# Fitting a nanobody to the helices of a Uup domain

A binder at this site must cover greasy valine, leucine, methionine and tyrosine side chains while accommodating the arginines and glutamates among them. The target is a helical surface of an ABC transporter Uup C-terminal domain-containing protein from Anaerolineae.

Target sequence: MADKSSDSYDKVRLYRELVLKYEEIDAEIDALIMAVSGAPDKLSSTERDRYRELARRRDELQNEMRWLEQQLMGEDDPDKTE

Starting nanobody: QVQLQESGGGLVQAGGSLRLSCAASGYTSSILLMGWYRQAPGKEREFVAAIVGKNLTDYADSVKGRFTISRDNAKNTVYLQMNSLKPEDTAVYYCAAHPVGGIRYAYWGQGTQVTVSS

Co-folded model of the target and the binder:
Amino acid sequence: MADKSSDSYDKVRLYRELVLKYEEIDAEIDALIMAVSGAPDKLSSTERDRYRELARRRDELQNEMRWLEQQLMGEDDPDKTE
Amino acid sequence: QVQLQESGGGLVQAGGSLRLSCAASGYTSSILLMGWYRQAPGKEREFVAAIVGKNLTDYADSVKGRFTISRDNAKNTVYLQMNSLKPEDTAVYYCAAHPVGGIRYAYWGQGTQVTVSS
């Protein structure tokens, strides 16, 4: 029961949650674009604002995910030794 | 494009064991996180277990001590050893894979049915 390893498990859980949130947002963006037959220039002003908000949130998530990826890849250890 | 194929599901009596496998193919970059989710009829999909590399694992509280996730990184194949199965474990089990980088961060298998009879 090592408290130091709990931070690694917390990062696994956080990364999993961020990945799923990222994919939800990405699916919402896809749905918005597909409603206008894949032509984003046909979005209304309100739809374009929504698209920009979703894209910003997706980029923020991706930045957090990239940081966690580096932490998790550095923590990958067959024996879980320090 | 990552493709996932689950296998190992079936019908088993309560108290029994099953081992699920999920093989990933079509990847062009490392798959950092692999895991298992499940969905029973009329319920939302719920998390079961996840693994990074060989030994960084996370489990839902409902399966801790009974289920063990493991991974063969050379083959990008993930396994779920399910022991002491209960009827409430009955669900379709889905494999998930999360590669580093790229366009998509989540890929899902088609699911394999696990049925635990009392």
């Amino acid at each position: 029961m090592a408290d130091k390893s709990s931070d690694s498990y917390d990062k696994v859980r956080l990364y999993r949650e961020l990945v799923l949130k990222y994919e939800e947002i990405d699916a919402e963006i896809d749905a918005l674009i597909m409603a206008v037959s894949g032509a984003p220039d046909k979005l209304s002003s309100t739809e374009r604002d929504r698209y920009r908000e979703l894209a910003r949130r997706r980029d923020e998530l991706q930045n957090e995910m990239r940081w966690l990826e580096q932490q998790l890849m550095g923590e990958d250890d067959p024996d879980k030794t320090e | 494009q990552v493709q996932l194929q689950e296998s190992g599901g079936g019908l088993v009596q309560a108290g029994g064991s099953l081992r699920l496998s999920c093989a990933a193919s079509g990847y062009t970059s490392s798959i950092l996180l692999m895991g298992w989710y499940r969905q029973a009829p009329g319920k939302e999909r719920e998390f079961v277990a996840a693994i990074v590399g060989k030994n960084l694992t996370d489990y839902a509280d409902s399966v801790k001590g009974r289920f063990t996730i493991s991974r063969d990184n050379a083959k990008n194949t993930v396994y779920l050893q399910m022991n002491s199965l209960k009827p409430e474990d009955t669900a379709v089990y889905y494999c998930a894979a999360h590669p580093v980088g790229g366009i998509r961060y989540a890929y899902w298998g088609q699911g394999t049915q696990v049925t635990v009879s009392s």

All structures are computed, and effects on binding are judged by a model's interface score rather than by experiment. Numbering runs sequentially along each chain, not by an antibody scheme. Replacements are always in the binder. Each design is made from, and compared with, the working design, meaning the best so far.

## Design 1

Q: How does I103→T/Y105→I, in CDR3, compare with the start?

A: It scores above the start and becomes the working design. Binder Y105 lay against target Y22 and M65, with hydrogen bonds to Q62 and, through backbone, E23. Isoleucine gives these up but packs against target Y22, Q62 and M65, a patch that may suit a compact aliphatic group. Position 103, previously without a steady partner, grazes target R66. Contacts also shift elsewhere, and neither replacement can take sole credit.

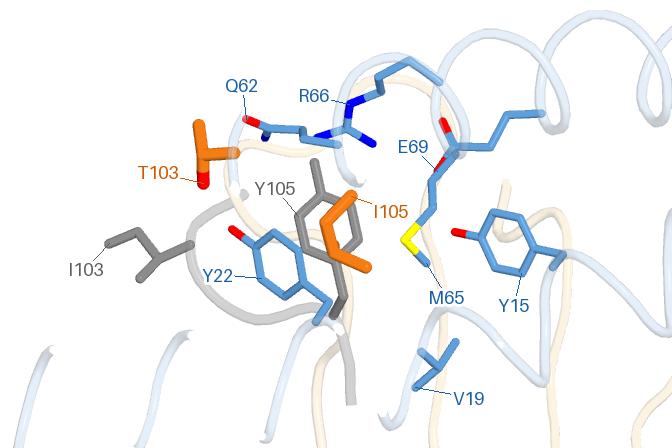
Y105→I/I103→T near target Y22, Q62, M65 and R66, with old side chains gray, new ones orange and target residues blue. The close-ups each come from a single predicted structure, whose polar contacts are dashed; some don't hold up in repeat predictions, and the text doesn't count them.

## Design 2

Q: What follows from L56→V/G101→Y/R104→K?

A: The design ranks far lower. In CDR2, leucine 56 spans target S8, Y9 and V12, whereas the shorter valine reaches only S8, plausibly uncovering nonpolar surface. Tyrosine 101 finds no lasting partner, and lysine 104, like arginine, only brushes target R66.

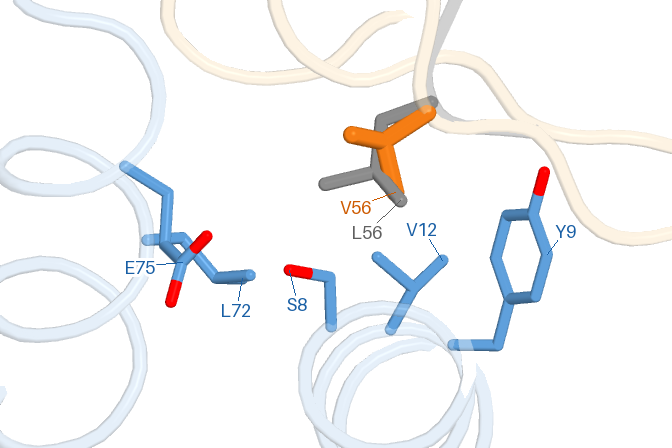
L56→V beside target S8, Y9 and V12.

## Design 3

Q: How does T57→F/G102→Y/R104→Y fare?

A: It is far inferior by the score. Binder F57 now rests on target Y9, and binder Y104 on target Q62, M65 and E69. Position 102 packs against target R66 and moves its backbone hydrogen bond from there to Q62. The added contacts do not explain the drop.

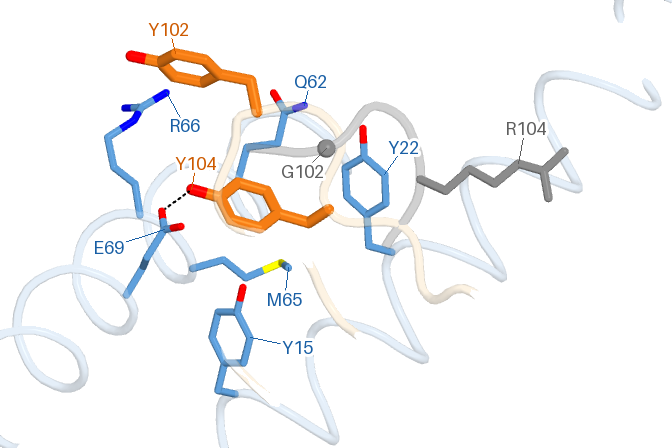
R104→Y/G102→Y near target Q62, M65, R66 and E69, with the old binder laid onto the new pose.

## Design 4

Q: What does G53→A/L56→F/I105→V do?

A: It scores far below the working design. The model cannot place it reliably, so its contacts are unknown. Binder G53 had skimmed target D76, while positions 56 and 105 covered separate nonpolar patches; any of the three could be responsible.

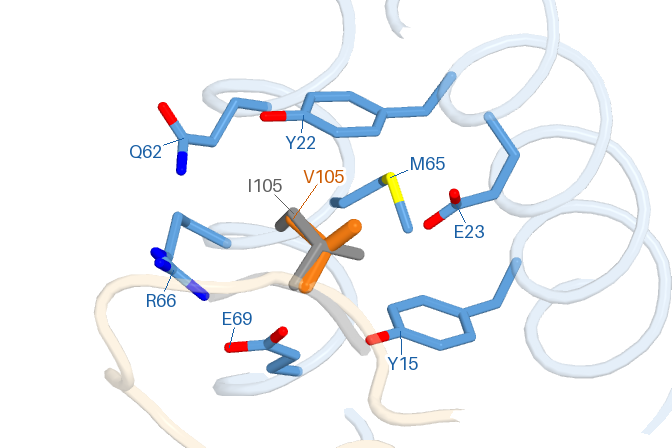
I105→V near target Y22, Q62 and M65.

## Design 5

Q: Where does N55→V/H98→F rank?

A: Far lower than the working design. Phenylalanine 98, in CDR3, meets target Y15 and V19 just as histidine did, and position 55 still only skims target Y9. Binder Y37 even gains a hydrogen bond to the backbone of target R16, so the contacts leave the result unexplained.

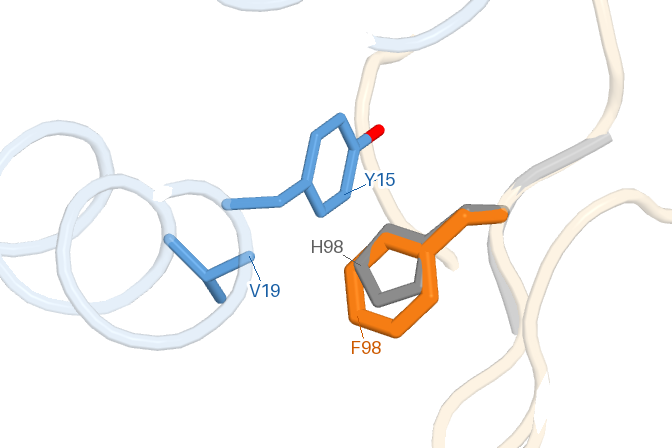
H98→F beside target Y15 and V19.

## Design 6

Q: What is the effect of G101→S/I105→M?

A: The score falls far below that of the working design, and no trustworthy pose emerges. Binder G101 had lain lightly against target R66 and E69. Serine may restrict the loop, or flexible methionine may fit target Y22 and M65 less well than isoleucine.

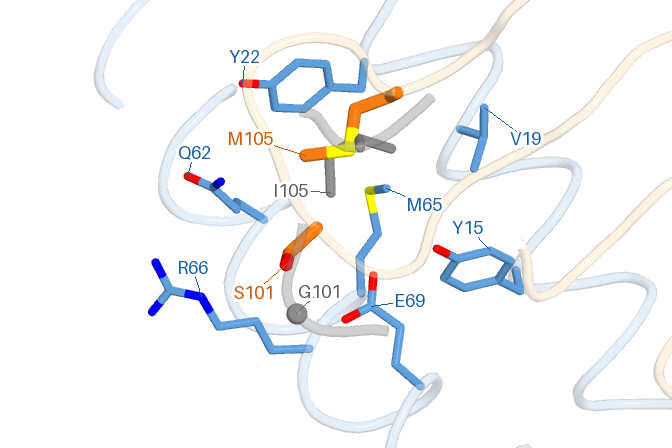
I105→M/G101→S near target Y22, M65, R66 and E69.

## Design 7

Q: How does V52→I/H98→L/R104→K compare?

A: By the score it is far inferior, and its placement is uncertain. Positions 52 and 104 had only marginal contacts, but binder H98 sat against target Y15 and V19. Losing a flat ring there is one possible cause.

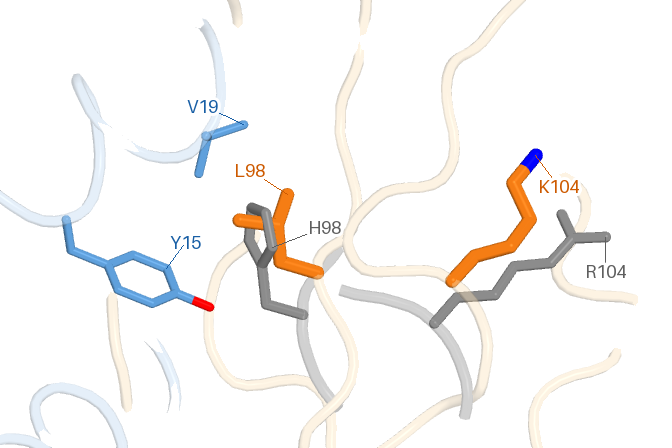
H98→L/R104→K, with target Y15 and V19.

## Design 8

Q: What happens with D58→N/I105→T?

A: This pair ranks far lower, with no dependable pose. Binder D58, in CDR2, had leaned on target R13 and formed a salt bridge with R16, which neutral asparagine cannot do. Threonine also brings a hydroxyl to the position facing target Y22 and M65. Either could be costly.

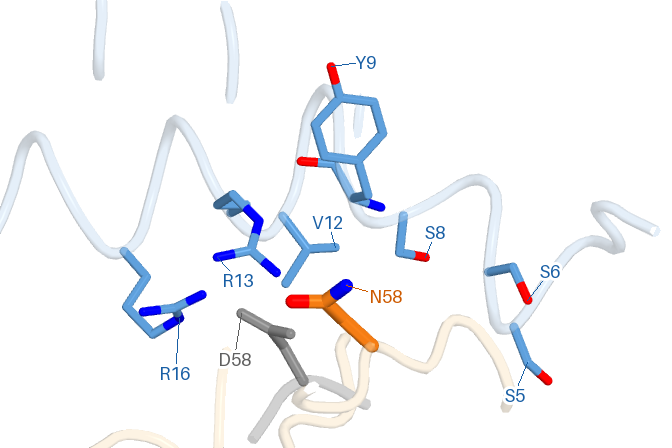
D58→N near target V12, R13 and R16.

## Design 9

Q: How does L32→Y/H98→M/A106→R score?

A: Far below the working design, and the model settles on no convincing arrangement. Binder L32, in CDR1, had nestled against target E69, L72 and M73, where tyrosine may be too bulky. Position 98 also loses its ring, and a long cation replaces the alanine beside target E23.

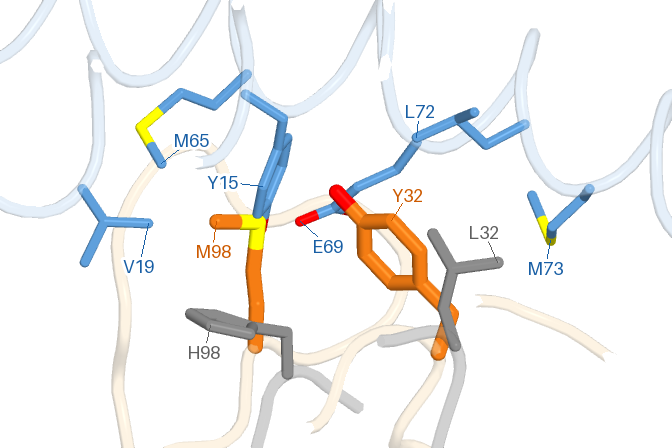
L32→Y/H98→M near target Y15, V19, L72 and M73, with the variant laid onto the earlier design's pose.

## Design 10

Q: What comes of L32→I/L56→F/T103→D?

A: The result is far inferior by the score. Isoleucine 32 keeps leucine's partners, but phenylalanine 56 holds only target S8, losing Y9 and V12. Aspartate 103 has no steady contact, although binder D58 gains a hydrogen bond to target Y9. As in design 2, leucine's shape seems to suit position 56.

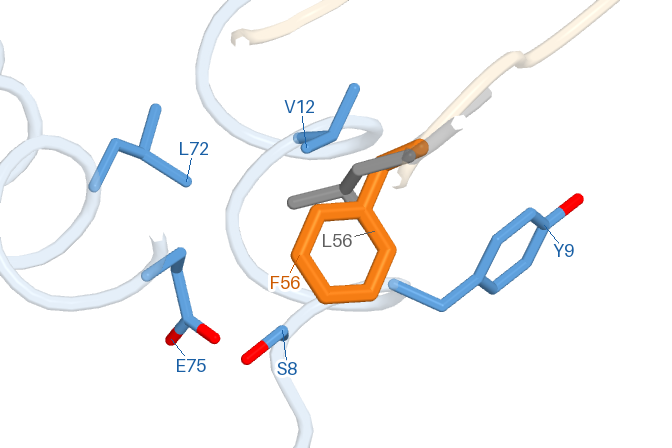
L56→F beside target S8, Y9 and V12.

## Design 11

Q: How does H98→L/I105→Y turn out?

A: It ranks far lower. Leucine 98 keeps target Y15 but loses V19, and tyrosine 105 leaves target Y22, Q62 and M65 for V19 and E23. The whole pose shifts, parting binder L32 from target L72 and binder L56 from target Y9, which suggests a poorer overall fit.

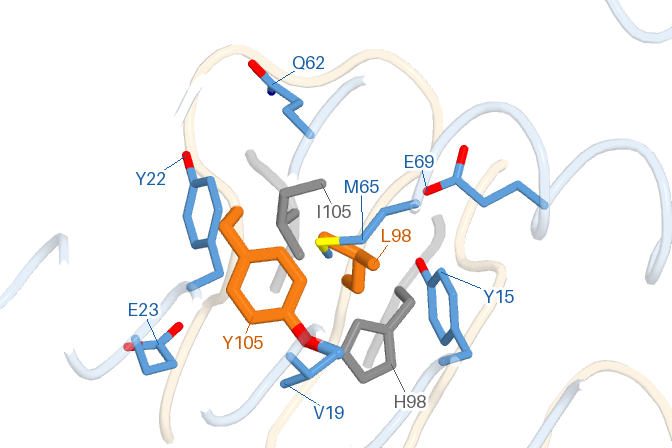
I105→Y/H98→L near target Y15, V19, Y22 and E23.

## Design 12

Q: Where does D58→W/I105→R/A106→K stand?

A: It scores far below the working design and cannot be positioned with confidence. Tryptophan removes the charge that paired with target R16, while arginine puts a charge where isoleucine covered target Y22 and M65. Both are plausible liabilities; the effect of lysine 106 cannot be separated out.

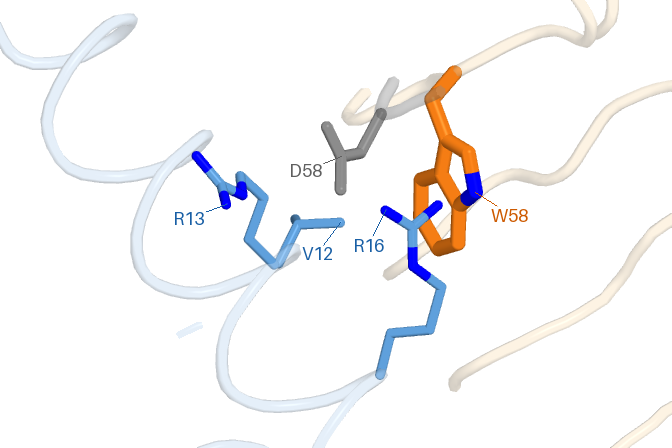
D58→W near target V12, R13 and R16.

## Design 13

Q: What does H98→F/P99→V/I105→V bring?

A: It is superior by the score and becomes the working design. Phenylalanine 98 adds target R16 to Y15 and V19, and valine 105 trades target Q62 for V19 while keeping Y22 and M65. Position 99 moves its light contact from target R66 to Y15 and E69. Binder L32, V52 and V100 gain packing, while Y37 and W108 lose some.

H98→F and I105→V each appeared in lower-ranking designs (5 and 4), so their companions matter. Removing proline may let the loop settle differently, but no design tests this alone.

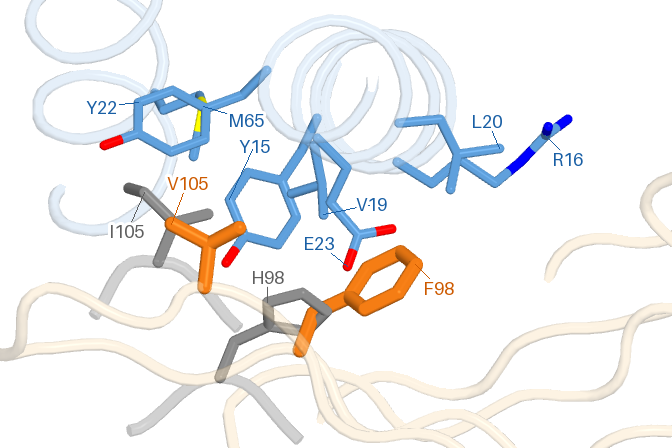
I105→V/H98→F near target Y15, R16, V19, Y22 and M65.

## Design 14

Q: How does V52→L/D58→N perform?

A: It ranks far lower than the new working design. Leucine 52 adds target L72 to V12. Asparagine 58 touches target V12 but offers R16 only a hydrogen bond in place of the salt bridge. The lost charge is a likely factor, since every design lacking D58 scores far lower.

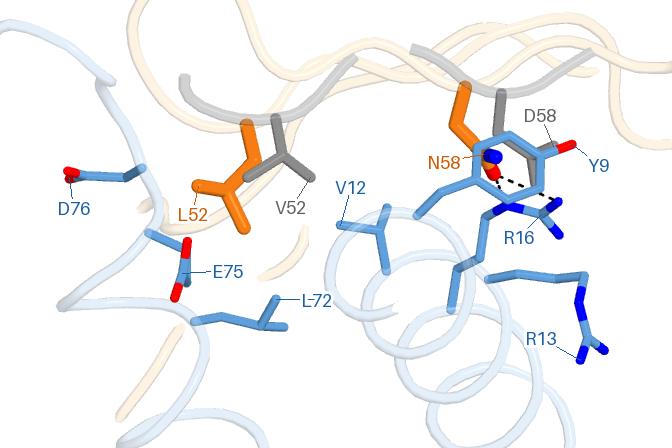
D58→N/V52→L near target V12, R16 and L72.

## Design 15

Q: What results from V52→A/F98→Y/V100→S?

A: A design far inferior by the score, with no reliable pose. The binder valines had covered target V12 and E69, and both give way to smaller groups. Tyrosine adds a hydroxyl to the ring that lay against target Y15, R16 and V19. Reduced nonpolar packing may be the cause.

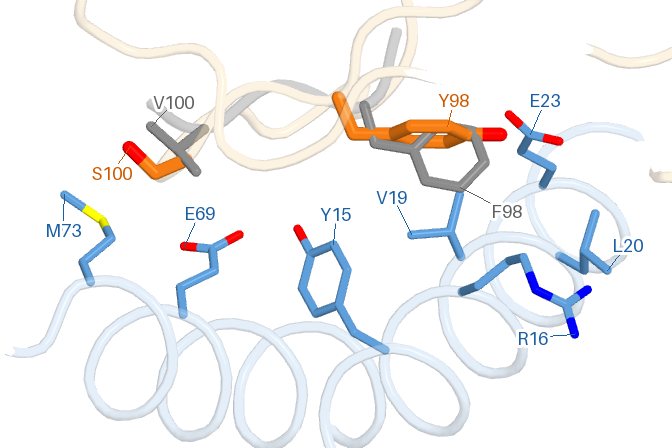
F98→Y/V100→S near target Y15, R16, V19 and E69.

## Design 16

Q: How does F98→H/T103→N compare?

A: It scores far below the working design. Histidine 98 retains target Y15, R16 and V19, and asparagine 103 grazes target Y22 as threonine did. The contacts offer no explanation, though the more polar ring may suit this patch less well in this version of the loop.

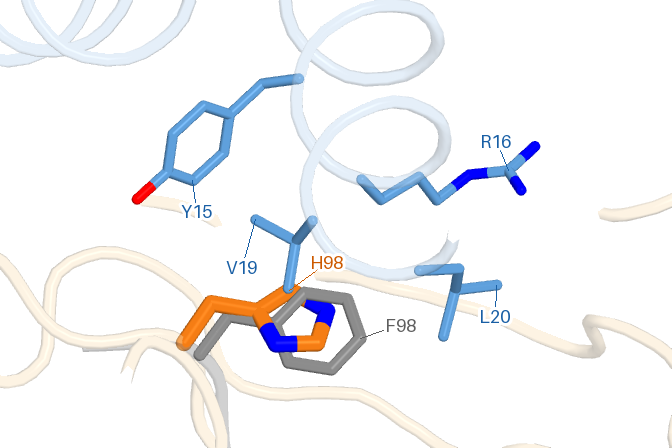
F98→H beside target Y15, R16 and V19.

## What the target wants

Design 13 is the best overall. It carries H98→F/P99→V/I103→T/Y105→V relative to the start, ranks far higher than the start, and has a confidently predicted interface.

Final sequence: QVQLQESGGGLVQAGGSLRLSCAASGYTSSILLMGWYRQAPGKEREFVAAIVGKNLTDYADSVKGRFTISRDNAKNTVYLQMNSLKPEDTAVYYCAAFVVGGTRVAYWGQGTQVTVSS

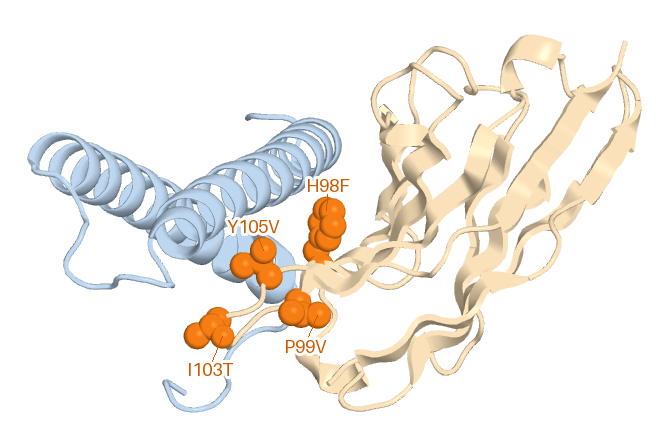
The whole final complex, with the target pale blue, the binder pale orange and side chains that differ from the start as orange spheres.

Because replacements always come in groups, preferences at single positions are inferences. In CDR3, the predictions favor phenylalanine at 98 over target Y15, R16 and V19, together with valine at 99. They also favor a compact, branched hydrophobe at 105, against target V19, Y22 and M65.

Around this center, they favor keeping binder L32 against target Y15, E69 and L72, binder L56 across target S8, Y9 and V12, and the valines at 52 and 100. An acid at 58 pairs with target R16. The framework contributes too: binder F47 meets target R16, and binder Y37 and W108 meet target L20, with W108 also hydrogen bonding to E23.

The predictions argue against removing the charge at 58, replacing leucine 56 with valine or phenylalanine, putting long or polar side chains at 105, and crowding positions 101, 102 and 104 with aromatic rings. Extra contacts alone do not ensure stronger predicted binding.